# Minibinder mutations against a Saccharopolyspora DUF3800 protein

The target is a DUF3800 domain-containing protein from Saccharopolyspora.

Target sequence: MFVHAYVDESYDLTIGVYILTASIVDLDDAEEIRCALRELHTGNGKLHWHKSNPEHRRRFSKCLSTLPVRHLIVIGRGRLMSSERARRKCMEALLPSLEDMGVNIVMFEARQRVNDRHDINMVDACRRRKLISRLSVIFAPRDHELLLWLPDVACGTVLAAERGEASYLEQLGDSTQLAGIEIR

Starting binder: SILSDFLENLKKLSIEELEIILKILKKMEKEAKKSGNDDGEYIVQIMIALVKDQIRMKRQEEKAQ

Structure prediction before any mutation:
């Protein structure tokens, strides 16, 4: 059995919140999920949570809630934190949990080249500390991997809840598993 | 899946063998770009990413010994 995870971030440092979400997909389900996402994508617009109005966000949350996907969400909280420091701390919590769940490949949405190098250094540090051992970590642009939309939406629902609108996250129900950490 | 099987095979290889595979994949990526094969190009790019990650892991293992 092969399980992959697709990761995205969301944050609002003005309220001291950084979120890293992994959407966990059994490869036996992957094509079914891609088909559903293709239908949603061709129906209208771009699949980007932060650029979507509330009506689209309700559609996205409802669609995600029907898919055979679990979401592991790490919420980092702290004052005066940088996004890169928060990302490192959240990654240190996320990656070991994914490996323990049997994930063999984790795909992150590619960022700018400098940021991607920072991500690689963070992964290497996790390996040096033996927080992970066999987990493979790769980076891909969103326009090539439709499954990266899954954590985009899941992260969006969590950030919306942190800002006072919890209805999208509530729609996801038991498919989400949240863990909080304090960022110093 | 093809990518998971590929990964499991990569884990069995030496750094020297992985470097050879990386060179082959980079040639395949160039050919896919030249022919406009977008799906092939993406799959090869993922394979390249997996090989590069394996090389980094194995180099860290050597340094820890």
């Amino acid at each position: 059995m092969f399980v992959h995870a697709y990761v995205d971030e969301s944050y609002d440092l003005t309220i001291g919140v950084y979120i890293l979400t992994a959407s966990i997909v059994d490869l036996d389900d992957a094509e079914e999920i891609r088909c559903a996402l293709r239908e949603l994508h061709t129906g209208n617009g771009k699949l980007h949570w932060h650029k979507s109005n509330p009506e689209h966000r309700r559609r996205f949350s409802k669609c995600l809630s029907t898919l055979p996907v679990r979401h592991l969400i790490v919420i980092g909280r702290g004052r005066l934190m940088s996004s890169e420091r928060a990302r490192r701390k959240c990654m240190e919590a996320l990656l070991p949990s994914l490996e323990d769940m049997g994930v063999n490949i984790v795909m992150f949405e590619a960022r700018q080249r400098v940021n991607d190098r920072h991500d690689i250094n963070m992964v290497d540090a996790c390996r040096r500390r033996k927080l992970i051992s066999r987990l493979s970590v790769i980076f891909a642009p969103r326009d090539h991997e439709l499954l990266l939309w899954l954590p985009d939406v899941a992260c969006g629902t969590v950030l919306a809840a942190e800002r006072g609108e919890a209805s999208y996250l509530e729609q996801l129900g038991d498919s989400t598993q949240l863990a909080g950490i304090e960022i110093r | 899946s093809i990518l998971s099987d590929f990964l499991e095979n990569l884990k069995k290889l030496s750094i020297e063998e992985l470097e050879i595979i990386l060179k082959i994949l980079k040639k395949m990526e160039k050919e896919a770009k030249k022919s406009g094969n977008d799906d092939g190009e993406y799959i090869v790019q993922i394979m390249i990413a997996l090989v590069k990650d394996q090389i980094r892991m194995k180099r860290q293992e050597e340094k820890a010994q």

All structures and outcomes here are computed rather than measured, so every statement about binding is a prediction.

## The target's strands and their flanks

Q: How does the starting binder respond to K11→A in helix 1 and A49→V in helix 3?

A: The mutant ranks far worse, with no reliable placement on the target. Binder K11 lay near the like-charged target R134, and A49 rested against target I138. Alanine should relieve repulsion, so branched valine may fit poorly beside I138, but neither mutation is tested alone.

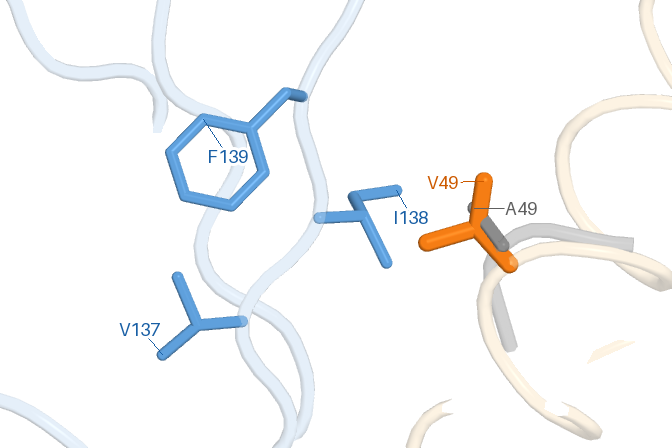
A49→V beside target V137, I138 and F139, with the old side chain gray, the new one orange and target residues blue. Dashes in these pictures mark polar contacts in a single prediction; a bond that most other predictions lack is treated as absent in the text.

Q: What happens with S4→Q in helix 1 and L50→T and D53→Y in helix 3?

A: The calculation strongly disfavors them and settles on no convincing arrangement. In the parent, S4 hydrogen-bonds to target H4, L50 lies against target I105 and I138, and D53 pairs with target R127 while bonding to the V137 backbone. Threonine offers less nonpolar surface and tyrosine cannot form a salt bridge, so several anchors may go at once.

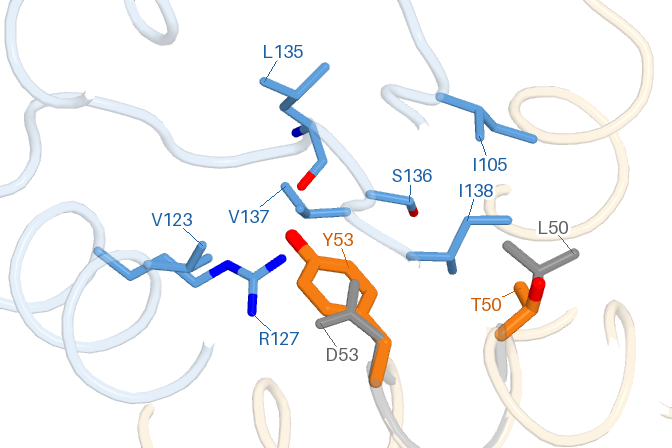
D53→Y and L50→T overlaid on the parent's pose, near target I105, R127, V137 and I138.

## Along the binder's third helix

Q: Where do D38→E and Q60→I leave the design?

A: It ranks far higher, and this mutant becomes the parent. Q60 touched target D124 and bonded to its backbone; isoleucine gives up that bond but spreads across target D124, R127 and R128, probably using the arginines' nonpolar stems. Binder R56 also gains a salt bridge to D124. Position 38 makes no lasting contact either way, so I60 is the likelier cause, though it is not isolated.

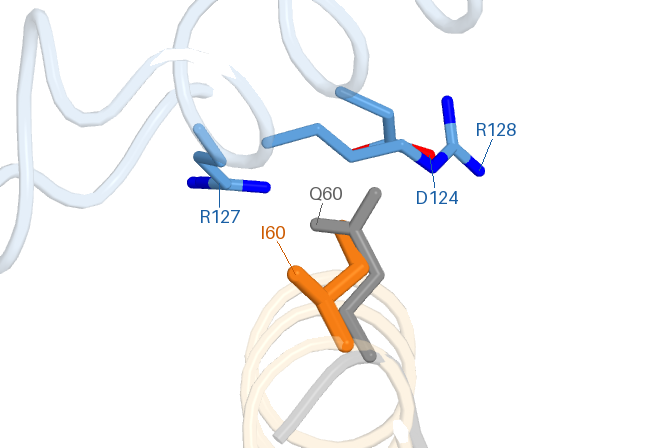
Q60→I against target D124, R127 and R128.

Q: What follows from Y42→E and I46→D?

A: The result is far inferior by the score, and its position on the target is uncertain. Binder Y42 hydrogen-bonded to target E145, and I46 covered target I138. The mutations would put one negative charge near a glutamate and another against a hydrophobic side chain, both plausible penalties.

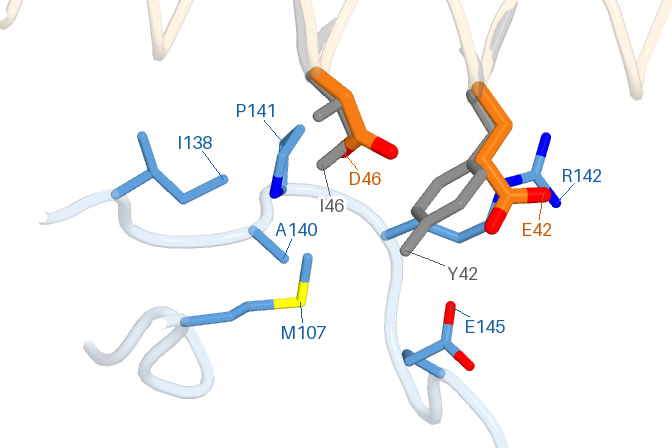
Y42→E and I46→D overlaid on the parent's pose, near target M107, I138 and E145.

Q: How does a mutant with S1→A, D5→Q and I60→L compare?

A: It ranks far lower. Near the binder's N-terminus, S1 and D5 only grazed the target, and their light contacts with target F2 and H4 disappear. Leucine at 60 keeps target D124 and R127 but misses R128. Isoleucine's shape may suit this helix better, although these modest changes do not fully explain so large a drop.

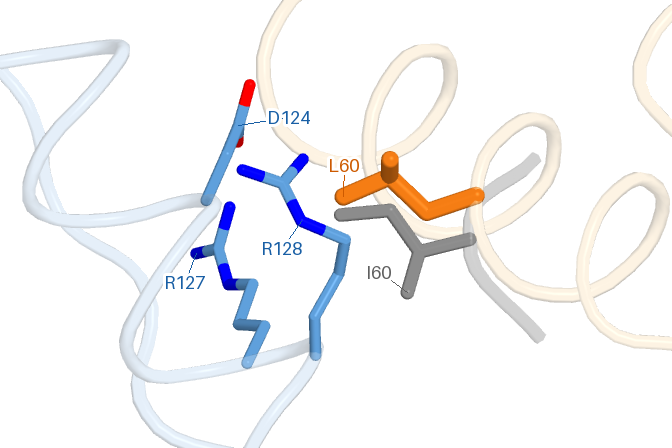
I60→L beside target D124, R127 and R128.

Q: What is the effect of Y42→W with A64→Q?

A: The ranking is essentially unchanged, so the parent stays. Tryptophan trades the hydrogen bond to target E145 for packing on A140, H144 and E145 and a bond to the H144 backbone. Q64 reaches target K130 and the R128 backbone, where alanine had no stable contact. Added contacts need not improve a prediction.

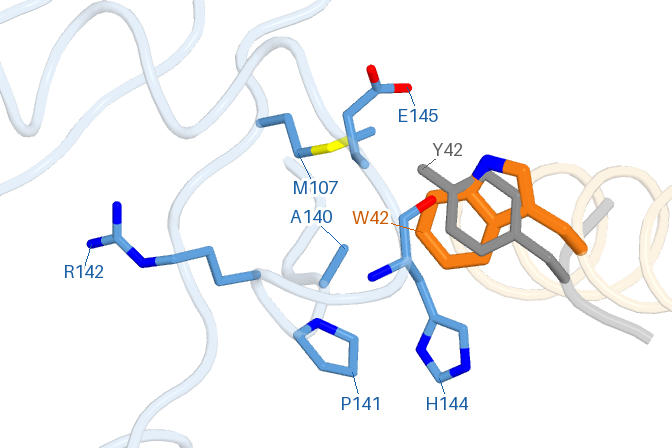
Y42→W near target A140, H144 and E145.

Q: And if Y42→W and A64→Q come with A49→K?

A: This mutant ranks better, and all three mutations enter the parent. A49 touched only target I138, whereas lysine stretches along I138, F139 and A140 and hydrogen-bonds to the F139 backbone. W42 lies against target A140, P141, H144 and E145, and Q64 bonds to the R128 backbone. Only K49 distinguishes this from the previous mutant, so it earns the credit in this background, probably through its reach.

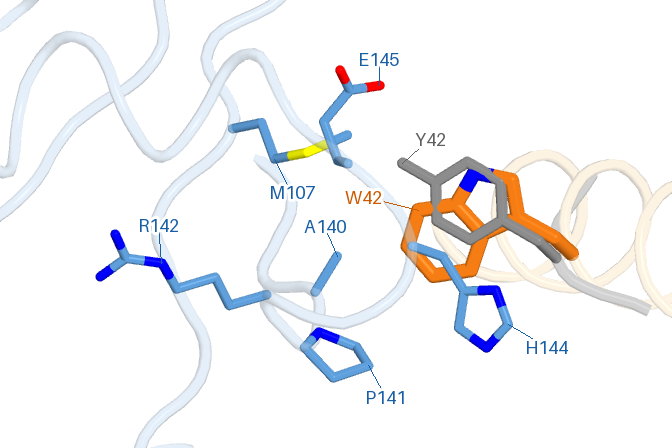
Y42→W alongside target A140, P141, H144 and E145.

## Helix 1 and helix 3 side by side

Q: How do S4→P, S35→A and M57→Q fare?

A: They are heavily disfavored by the calculation, which finds no dependable binding mode. Binder S4 touched target F2 and hydrogen-bonded to H4 and N104; proline lacks the hydroxyl and constrains the backbone. M57 leaned on target R127, which polar glutamine may do less well. S35, in helix 2, had no persistent contact.

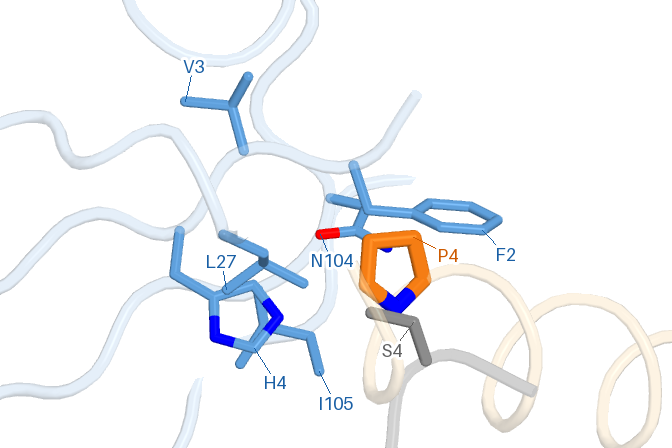
S4→P overlaid on the parent's pose, near target F2, H4 and N104.

Q: What do S1→A, R56→H and I60→V do?

A: The design ranks much worse and cannot be placed with confidence. Binder R56 lay against target I120 and paired with D124, despite the nearby positive R127. Histidine is shorter and mostly neutral, while valine has less bulk to span D124, R127 and R128. Both could weaken this patch; S1 merely brushed target H4 and L27.

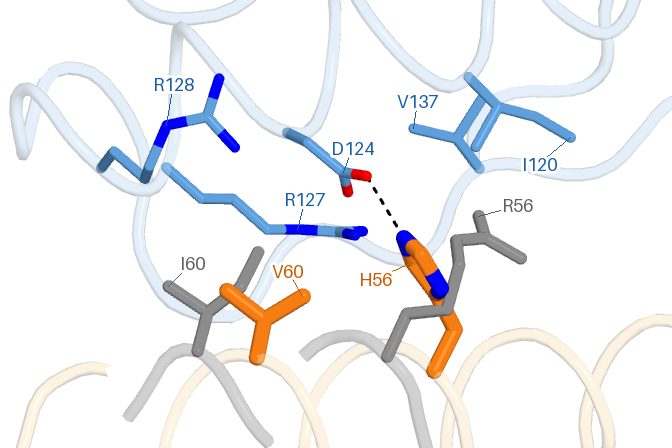
R56→H and I60→V near target I120, D124, R127 and R128.

Q: How does the parent compare with its W42→F, K49→Q mutant?

A: They rank about level, and the parent is kept. Phenylalanine retains target A140 and H144 but loses P141 and E145. Glutamine still lies along target I138 and F139 and bonds to the F139 backbone. This suggests that position 49 benefits from length and a hydrogen-bond donor more than from positive charge.

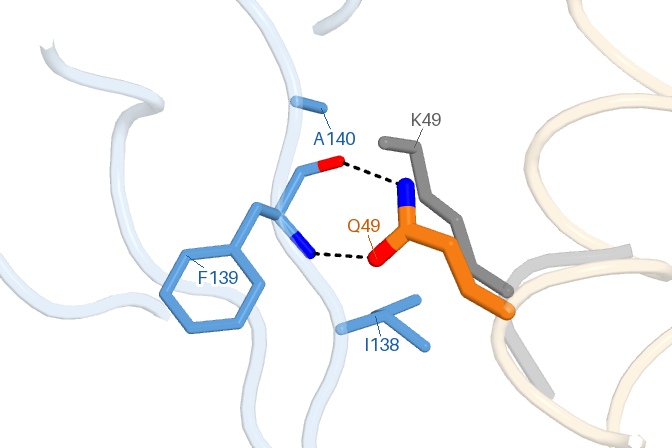
K49→Q along target I138, F139 and A140.

Q: What comes of S4→Q together with L50→E?

A: A far lower ranking, with no trustworthy model of the complex. Glutamate would place a charge where binder L50 met the hydrophobic target I105 and I138. Glutamine may also be too long for serine's bonds to target H4 and N104. Either could be responsible.

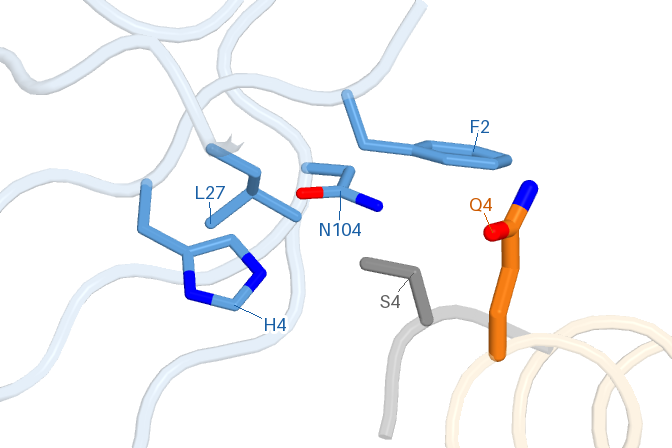
S4→Q overlaid on the parent's pose, near target F2, H4 and N104.

Q: Where does the combination S4→P, L7→F and D53→N rank?

A: Far below the parent, and its docking is unresolved. Besides removing the S4 hydroxyl, it puts a bulky ring where binder L7 fitted against target I105 and S136. Asparagine resembles D53 in shape but lacks the charge for pairing with target R127. The separate costs are unknown.

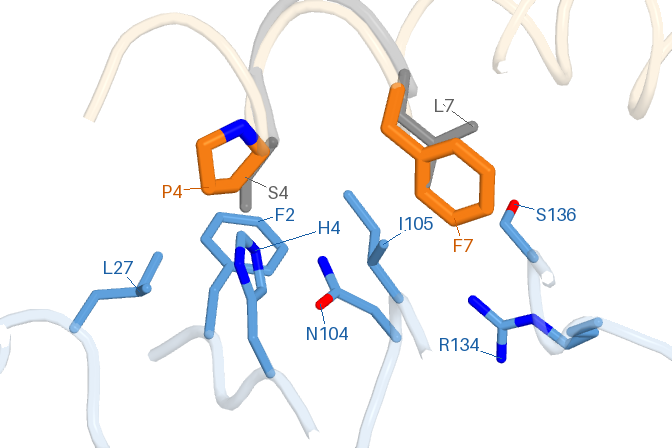
S4→P and L7→F overlaid on the parent's pose, near target F2, H4, I105 and S136.

Q: What is predicted for K11→L and D53→G?

A: The mutant is markedly inferior by the score, and the binder adopts a different pose. L11 now meets target I181 and E182, while G53 only skims L178 and A179. Glycine removes the salt bridge to target R127 and can destabilize a helix, which may outweigh any relief from removing K11's charge near target R134.

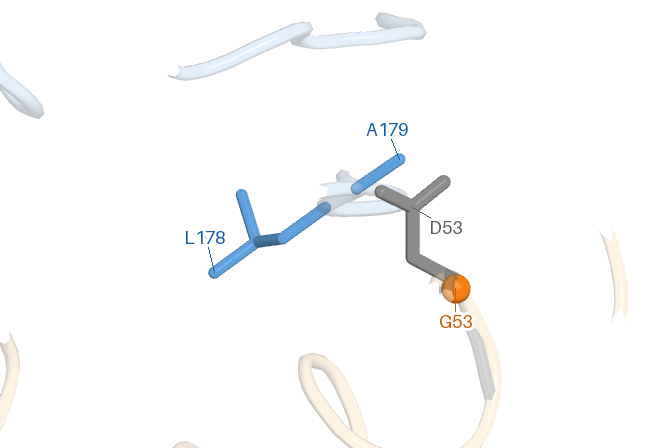
D53→G near target L178 and A179, with the old binder overlaid on the new pose.

Q: What about S4→I, L7→E and L50→W?

A: The calculation disfavors them by a wide margin and gives no clear placement. Isoleucine cannot reproduce serine's side-chain bonds to target H4 and N104. Binder L7 and L50 both rested on target I105, so a charge at one and a large ring at the other probably disrupt their shared patch.

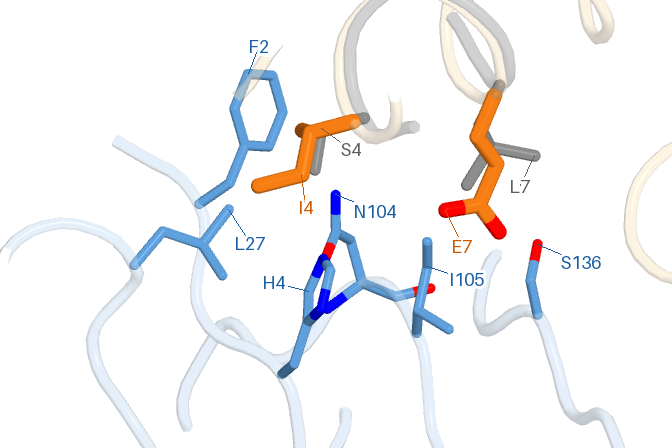
S4→I and L7→E overlaid on the parent's pose, near target H4, N104, I105 and S136.

## The target's D124 helix and I138 strand

Q: How do D5→P, R56→L and I60→L affect the ranking?

A: It falls much lower. L56 makes no lasting contact, forfeiting arginine's packing on target I120 and salt bridge to D124. L60 keeps target R127 and R128 but also leaves D124, and binder Q64 loses its bond to R128. Contacts gained by P5 with target F2 and binder D39 with target H144 apparently do not compensate; proline may also disturb helix 1.

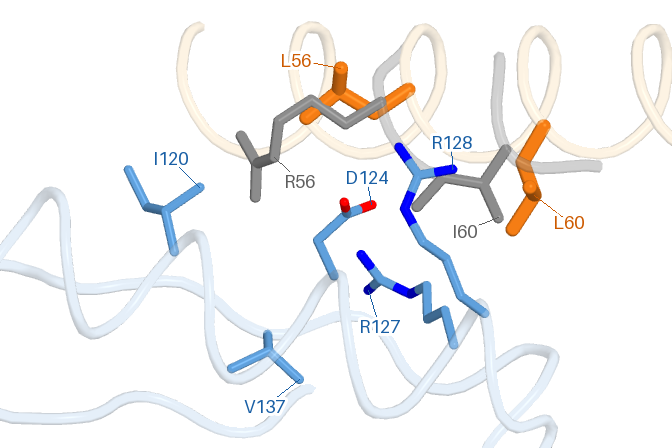
R56→L and I60→L near target I120, D124, R127 and R128.

Q: What is the outcome of E8→Q, I43→L and I46→V?

A: The mutant ranks much like the parent, which is retained. Binder position 8 touches target F2 with or without its charge, and position 43 has no regular contact either way. Valine at 46 only just reaches target I138, while W42 gains a bond to the target H144 backbone. A smaller nonpolar residue seems tolerable at 46.

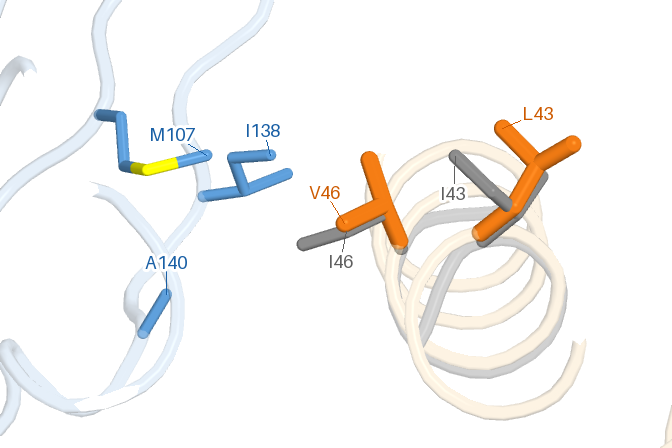
I46→V and I43→L near target M107, I138 and A140.

## What the target asks of a binder

The best design carries D38→E, Y42→W, A49→K, Q60→I and A64→Q. It ranks far above the start, with a confidently predicted interface.

Final binder: SILSDFLENLKKLSIEELEIILKILKKMEKEAKKSGNEDGEWIVQIMIKLVKDQIRMKRIEEKQQ

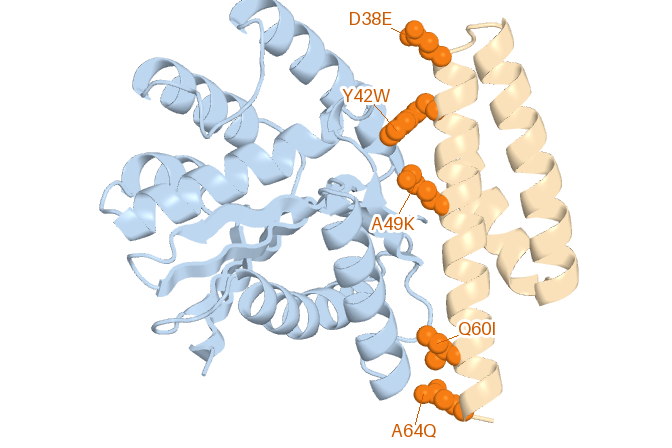
The final complex, with the target pale blue, the binder pale orange and side chains that differ from the start as orange spheres.

The predictions favor nonpolar cover for target I105 and I138, supplied by binder L7, I46 and L50. Beside them, they favor a long hydrogen-bond donor at 49, lysine or glutamine, reaching the target F139 backbone, and accept any of the tested aromatic rings at 42. Against the target's helix, they favor D53 paired with R127, R56 paired with D124, and isoleucine at 60 spanning D124, R127 and R128. A small polar S4 suits target H4 and N104.

Because mutations came in groups, the cautions are inferences. The predictions argue against charges at binder positions 7, 46 and 50, larger residues or proline at 4, losing the charge at 53 or 56, and leucine or valine at 60.